# A nanobody against a bacteriocin immunity protein

The target was a bacteriocin immunity protein from Ligilactobacillus murinus. The site lay mainly on two helical stretches that mix hydrophobic and charged side chains.

Target sequence: MLTVKKDDVLLLLKSFKYSLEADGFSNSDLNFIDIASEKIKNNYTIRTEVNVVYQNFFTLNLIEKKSLSKETKELLYQLKKISNSGSIWTKINDLMTTNTWLGR

The starting binder was a 119-residue nanobody: EVQLVESGGGVVQPGGSLRLSCAASGSISSSYIMAWYRQAPGKQRELVALITSGGTSDSADSVKGRFTISRVNAKDTVYLQMNSLRPEDTALYYCYMLQFLAGGSASYWGQGTLVTVSS

Modelled complex:
Amino acid sequence: MLTVKKDDVLLLLKSFKYSLEADGFSNSDLNFIDIASEKIKNNYTIRTEVNVVYQNFFTLNLIEKKSLSKETKELLYQLKKISNSGSIWTKINDLMTTNTWLGR
Amino acid sequence: EVQLVESGGGVVQPGGSLRLSCAASGSISSSYIMAWYRQAPGKQRELVALITSGGTSDSADSVKGRFTISRVNAKDTVYLQMNSLRPEDTALYYCYMLQFLAGGSASYWGQGTLVTVSS
């Protein structure tokens, strides 16, 4: 099914950040990707950190509403596949709809 | 299966340039990331540059402005143009591919090509 290696996830996250920059997101708004990458390098759980990246991006895109390139959408899909290797995605989606990201 | 073959390594003086190439062959998907990594003696392997099948590319901060990854004419061959080389760039340089498949992903390493920067 999904093969999840540390190096593959780190490469995917870096590619995602670069693709977002090409879509017009400011580098300063994308620090959450670097934070997750550092945690993964320090042996934090890959699925958890990828979910955190997805949560932060979902919130950022709700505010920014930028048009995403095909490349960015494909990379996001690959990240979603990693985060969905359980019911974590469903729980995160529910939290996003209850507005838990705003007003922190 | 995918095979990656690097070439272009060698000995060069500080300030010089080299161009590394990586040819990918085999069952290559339409969606992938190719990258260059390097490993110097006694150090951890580090990402140098990446390019996606969709054309997104960049270099790591440590080599930004000096190293450029590109793909020209052949969609499955990538180059690393290395300019303003320094002794700390001395390392074994590896090509890497992460490809995306309907049922998952697969990744591959090349054998490496040695770059030595010495006066």
């Amino acid at each position: 099914m999904l093969t999840v290696k540390k190096d593959d996830v780190l490469l995917l996250l870096k590619s995602f950040k670069y693709s977002l920059e090409a879509d017009g997101f400011s580098n300063s708004d994308l620090n959450f990707i670097d934070i997750a990458s550092e945690k993964i390098k320090n042996n934090y759980t890959i699925r958890t950190e990828v979910n955190v990246v997805y949560q932060n991006f979902f919130t950022l895109n709700l505010i920014e509403k930028k048009s995403l390139s095909k490349e960015t959408k494909e990379l996001l899909y690959q990240l979603k596949k990693i985060s969905n290797s359980g019911s974590i995605w469903t729980k995160i989606n529910d939290l996003m709809t209850t507005n838990t990201w705003l007003g922190r | 299966e995918v095979q990656l073959v690097e070439s272009g390594g060698g000995v060069v003086q500080p300030g010089g340039s080299l161009r590394l190439s990586c040819a990918a062959s085999g069952s290559i998907s339409s969606s992938y990331i190719m990258a260059w990594y390097r490993q110097a003696p006694g150090k951890q392997r580090e990402l140098v540059a990446l390019i996606t099948s969709g054309g997104t590319s960049d270099s790591a901060d440590s080599v930004k402005g000096r190293f450029t990854i590109s793909r020209v004419n052949a969609k499955d061959t990538v180059y690393l143009q290395m300019n303003s080389l320094r002794p700390e760039d001395t390392a074994l340089y590896y090509c890497y591919m992460l490809q995306f498949l309907a049922g998952g992903s697969a990744s591959y390493w090349g054998q490496g090509t040695l770059v030595t920067v010495s006066s």

Numbering runs sequentially along each chain, not by an antibody scheme. Nothing was tested at the bench, so all structures and effects on binding are model predictions. Each design was made from, and compared with, the best so far, called the working design.

## CDR1 and the surrounding contacts

Predicted affinity following A to T at position 35 turned out lower. This CDR1 alanine had rested against target L11, and with threonine the model could not place the binder confidently. A larger, branched side chain may not have fitted there.

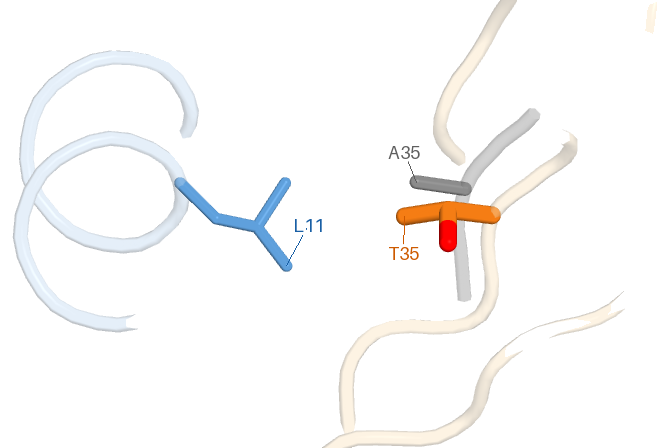
A to T at position 35 beside target L11, with the old side chain gray, the new one orange and target residues blue. The close-ups each come from a single predicted structure, whose polar contacts are dashed; a bond that most other predictions lack is treated as absent in the text.

Under D to F at position 58 and F to H at position 100, the modelled interface became weaker. D58 in CDR2 had touched target Y18, and F100 in CDR3 had lain against target L12 and Q78. No reliable pose remained. Histidine is a more polar partner for a leucine, but neither mutation could be blamed alone.

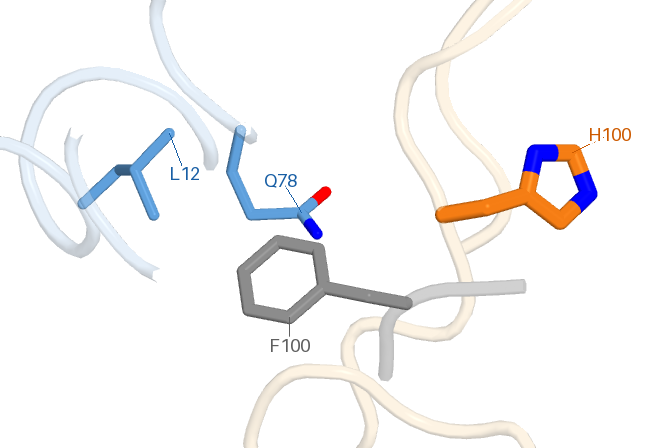
F to H at position 100, with target L12 and Q78.

Consider A to V at position 35, which tended to worsen predicted binding. Valine is hydrophobic, like target L11, yet it too left the pose uncertain. Since threonine and valine share a branched shape, the likely problem was bulk rather than polarity.

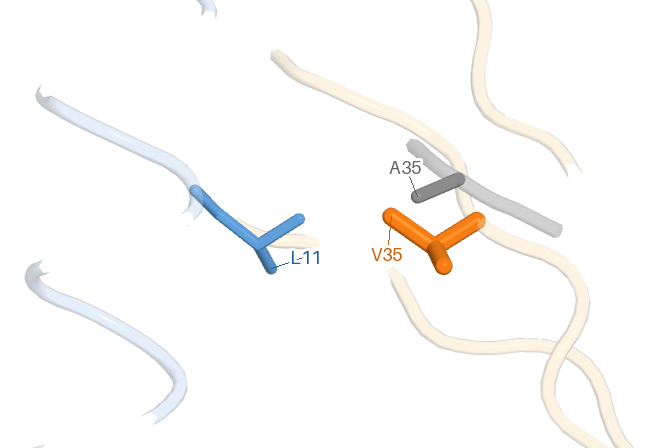
A to V at position 35, with target L11.

The model said S to A at position 29 left binding about the same. Neither side chain at this CDR1 position made steady contact with the target, so the hydroxyl probably mattered little. The working design kept serine.

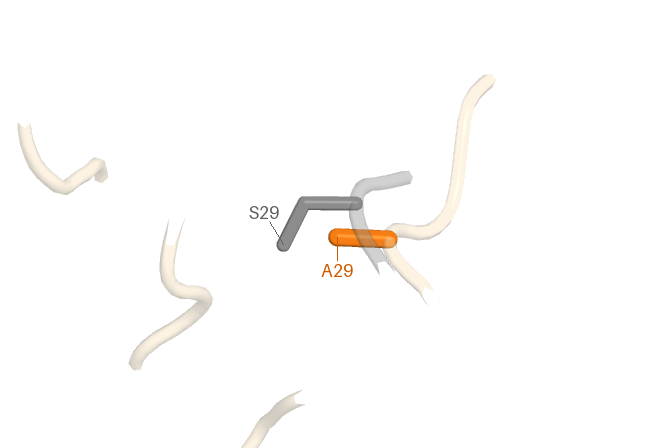
S to A at position 29, with no target residue close enough to draw.

Computed affinity following S to V at position 31 came out lower. This CDR1 serine had only grazed target E74, and valine gave no dependable pose. So faint a contact explained little, though a hydroxyl generally suits a nearby carboxylate better than methyl groups do.

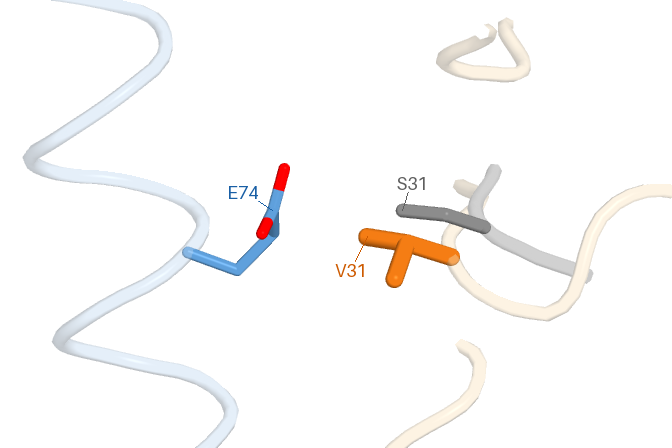
S to V at position 31, with target E74.

## The helix bearing target D8 and Y18

Under Y to K at position 96, the predicted interface became stronger. The CDR3 tyrosine had hydrogen-bonded to target D8 and leaned on target L11. Lysine kept the L11 contact and formed a salt bridge with D8. Its hydrocarbon stem and positive tip apparently suited a leucine beside an acid. This became the working design.

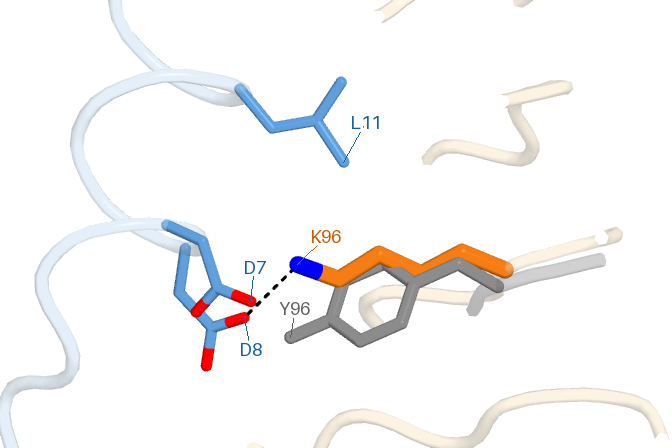
Y to K at position 96, with target D7, D8 and L11.

Consider S to W at position 59, which sharply worsened predicted binding. This CDR2 serine had made a backbone hydrogen bond to target Y18, and with tryptophan the model found no convincing arrangement. Tryptophan has the same backbone groups, so its bulk may have disturbed their positioning.

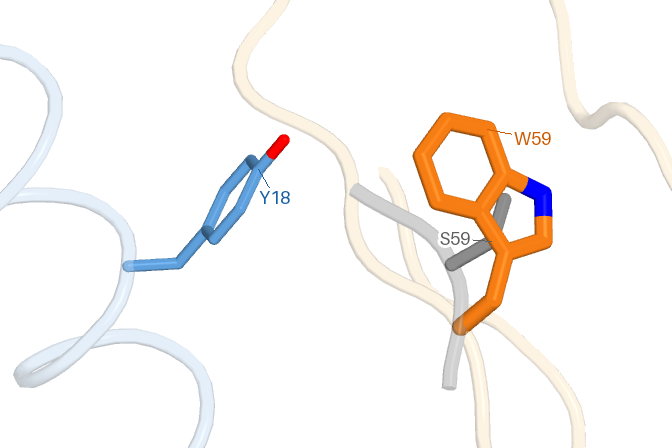
S to W at position 59, with target Y18.

The model said T to L at position 56 strengthened the interface. In CDR2, threonine had touched target Y18 and S19 and hydrogen-bonded to target E71. Leucine gave up that bond but packed against all of these residues, while binder I33 lost contact with target S15. More hydrophobic surface beside the tyrosine ring plausibly outweighed the losses, and leucine was carried forward.

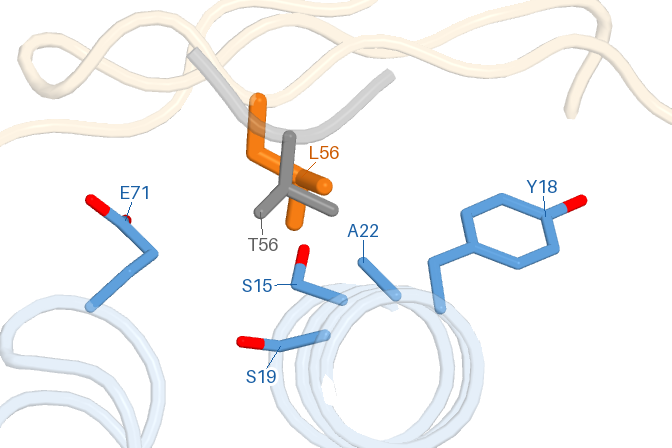
T to L at position 56, with target S15, Y18, S19, A22 and E71.

Predicted affinity following L to I at position 56 and D to E at position 58 turned out higher. Isoleucine held on to target Y18 and S19 but no longer touched E71. Glutamate still lay against Y18, without the close approach to the like-charged target E21 that aspartate had made. Reduced repulsion may have helped, but the two effects could not be separated. Both mutations entered the working design.

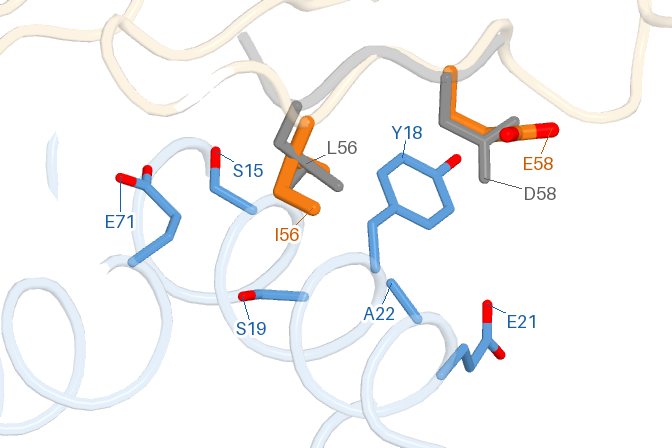
L to I at position 56 and D to E at position 58, with target S15, Y18, S19, E21, A22 and E71.

Under E to L at position 58, the modelled interface became much weaker. Leucine still touched target Y18, but binder L50 lost that ring and binder I56 lost target S19, although binder F100 gained target L75. CDR2 seemed to sit less well with a hydrophobic residue here, so contact with Y18 alone was apparently not enough.

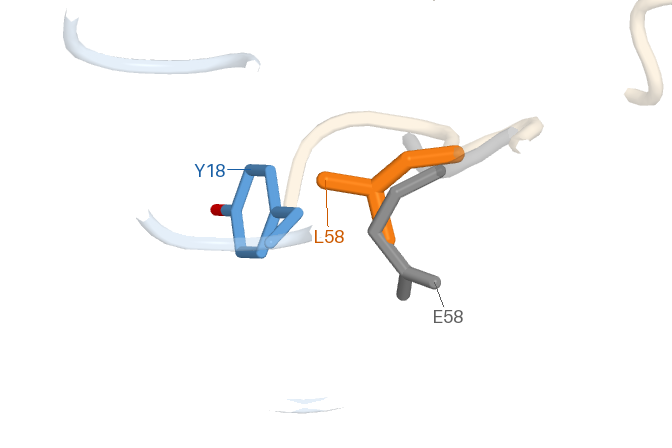
E to L at position 58, with target Y18.

## Where CDR2 and CDR3 meet the helices

Consider L to F at position 98, which tended to lower predicted affinity. This CDR3 leucine had packed against target D8 and L11, whereas phenylalanine kept only D8. Binder F100 picked up target E74 and L75, but these apparently did not compensate. The rigid ring probably fitted less well beside L11.

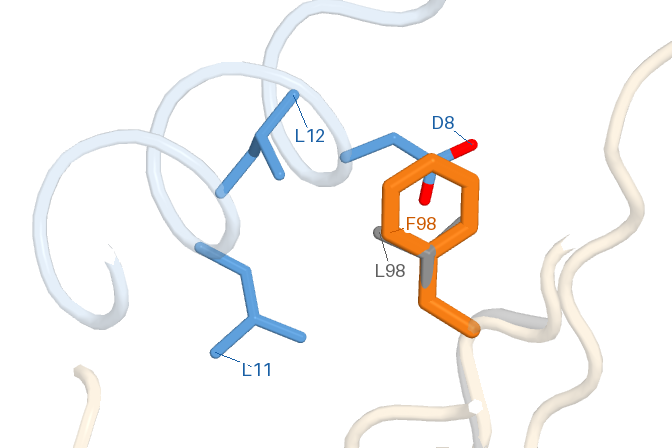
L to F at position 98, with target D8, L11 and L12.

The model said I to R at position 56 and G to I at position 104 greatly weakened the interface. Arginine gave up target Y18 but hydrogen-bonded to target S19 and S69, touched A22 and formed salt bridges with D23 and E71. In CDR3, position 104 traded a faint contact with target K81 for one with target L2, and framework L47 gained target L11. Losing Y18 or replacing a flexible glycine could each have been costly; the new polar contacts did not rescue the pair.

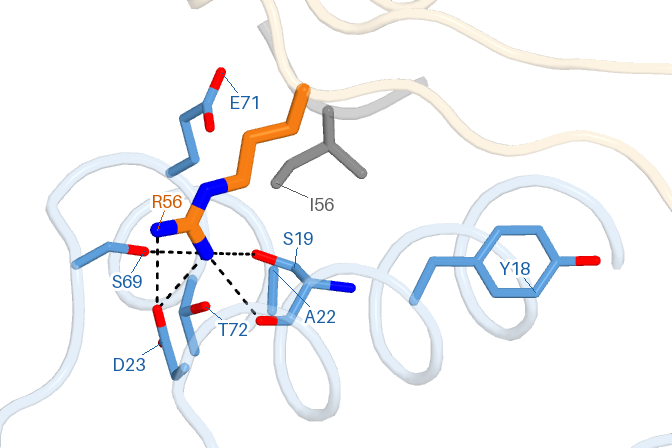
I to R at position 56, with target Y18, S19, A22, D23, S69, E71 and T72.

Computed affinity following L to V at position 50 was lower. This CDR2 leucine had spanned target L11, K14, S15 and Y18, while valine reached only Y18. The shorter side chain probably left a gap along the helix face.

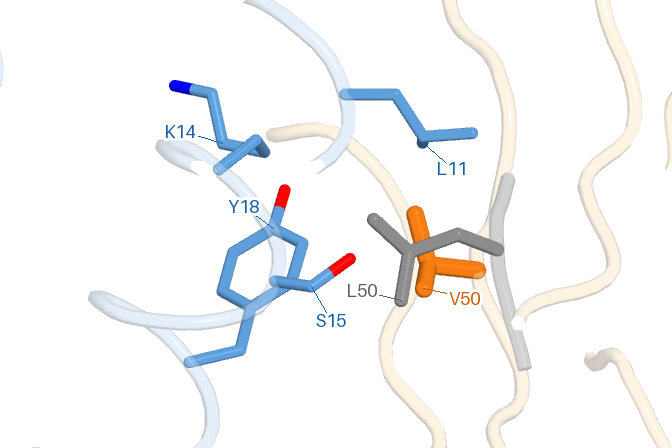
L to V at position 50, with target L11, K14, S15 and Y18.

Under T to I at position 52, the predicted interface became neither clearly stronger nor weaker. The CDR2 threonine had hydrogen-bonded to target E71, whereas isoleucine simply packed against E71 and S15. Binder I56 exchanged target Y18 for A22, and binder F100 gained target L75. Gains and losses seemed to cancel, and the working design kept threonine.

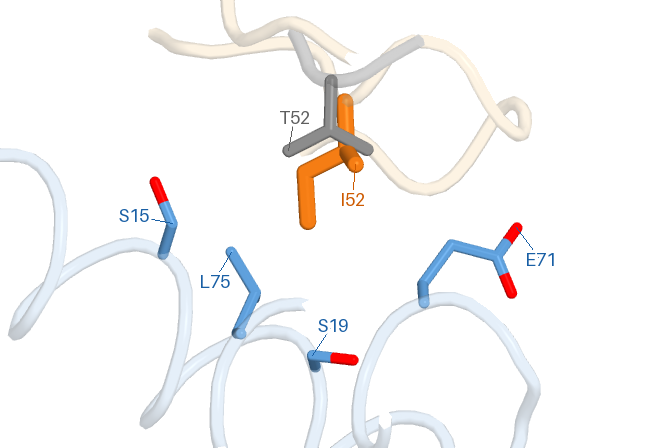
T to I at position 52, with target S15, S19, E71 and L75.

Consider G to L at position 104, which tended to worsen modelled binding. Glycine had just brushed target K81; leucine settled against target L2, and binder T52 lost its hydrogen bond to target E71. As with the earlier isoleucine, a bulky side chain may have restricted a loop that needed glycine's flexibility.

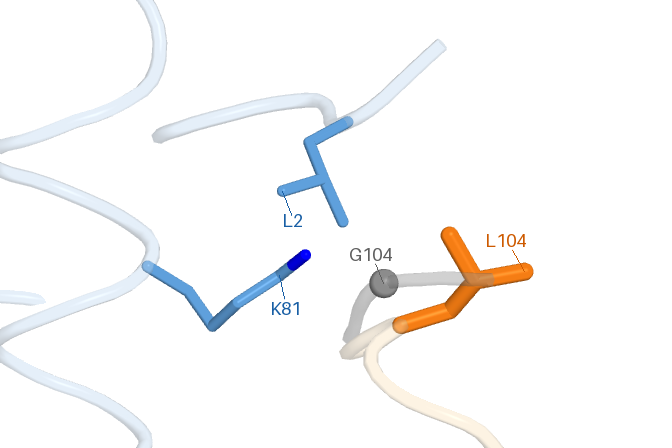
G to L at position 104, with target L2 and K81.

The model said L to D at position 101 and S to Y at position 107 severely weakened the interface. In CDR3, L101 had lightly touched target K81, and S107 had hydrogen-bonded to target D8. The altered binder had no trustworthy pose. Tyrosine may have crowded the D8 region, but its effect could not be separated from the aspartate's.

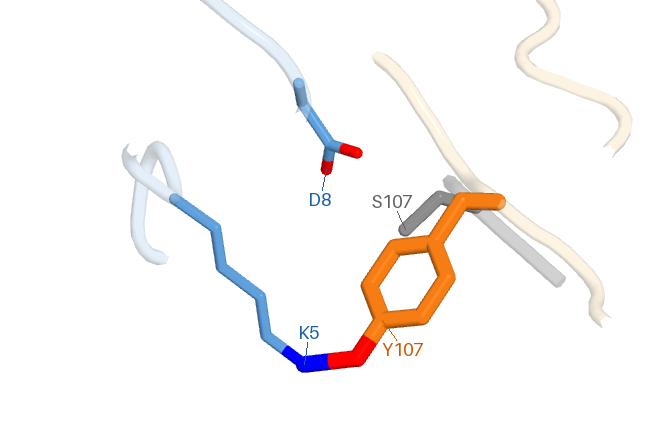
S to Y at position 107, with target K5 and D8.

Predicted affinity following G to S at position 54 turned out far lower. This CDR2 glycine had barely reached target E71, whereas serine packed against it and formed a hydrogen bond. Binder T52 lost its own bond to E71 and binder I56 lost target S19, while binder F100 gained target L75. The exchange hardly explained so large a drop; the loop may have needed a backbone shape that favors glycine.

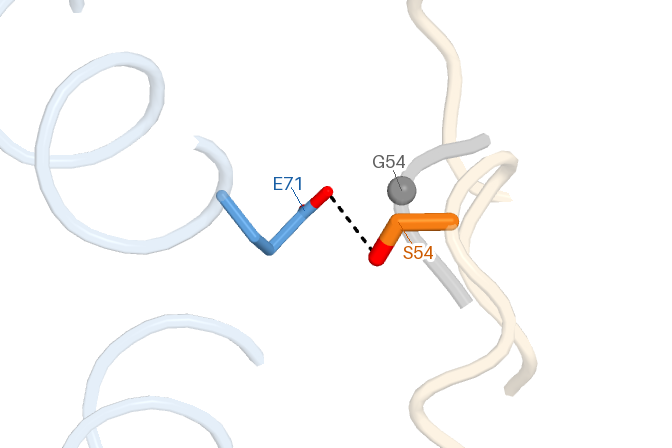
G to S at position 54, with target E71.

## The whole interface

The best design overall carried T to I at position 56, D to E at position 58 and Y to K at position 96. It was predicted to bind far better than the start, with a confidently modelled interface.

Final sequence: EVQLVESGGGVVQPGGSLRLSCAASGSISSSYIMAWYRQAPGKQRELVALITSGGISESADSVKGRFTISRVNAKDTVYLQMNSLRPEDTALYYCKMLQFLAGGSASYWGQGTLVTVSS

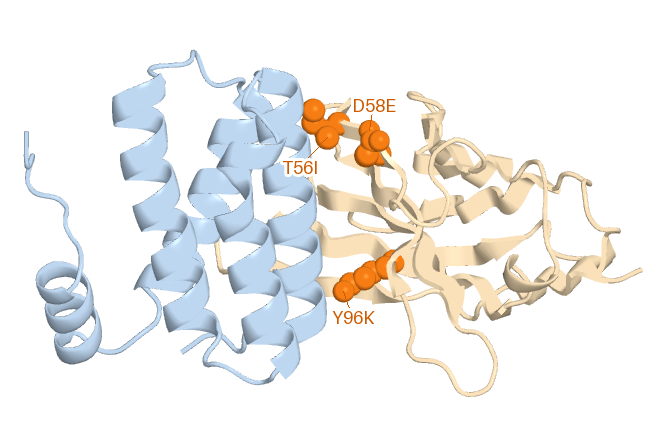
The final complex, with the target pale blue, the binder pale orange and side chains that differ from the start as orange spheres.

The predictions favored a close hydrophobic fit around target L11, supplied by binder I33, a small alanine at 35 and leucines at 50 and 98, with F100 covering target L12 and Q78. At target D8, they favored lysine at binder position 96, alongside the hydrogen bond from binder S107. At target Y18, they favored an aliphatic residue at binder position 56 and an acidic one at 58, best as isoleucine paired with glutamate. Binder position 52, facing target E71, accepted threonine or isoleucine.

The predictions argued against branched residues at binder positions 31 and 35, a shorter side chain at 50, leucine at 58, tryptophan at 59, phenylalanine at 98, and replacing the glycines at 54 and 104. New contacts were a poor guide alone, since they often came at the expense of the existing fit along the target helix from L11 to S19.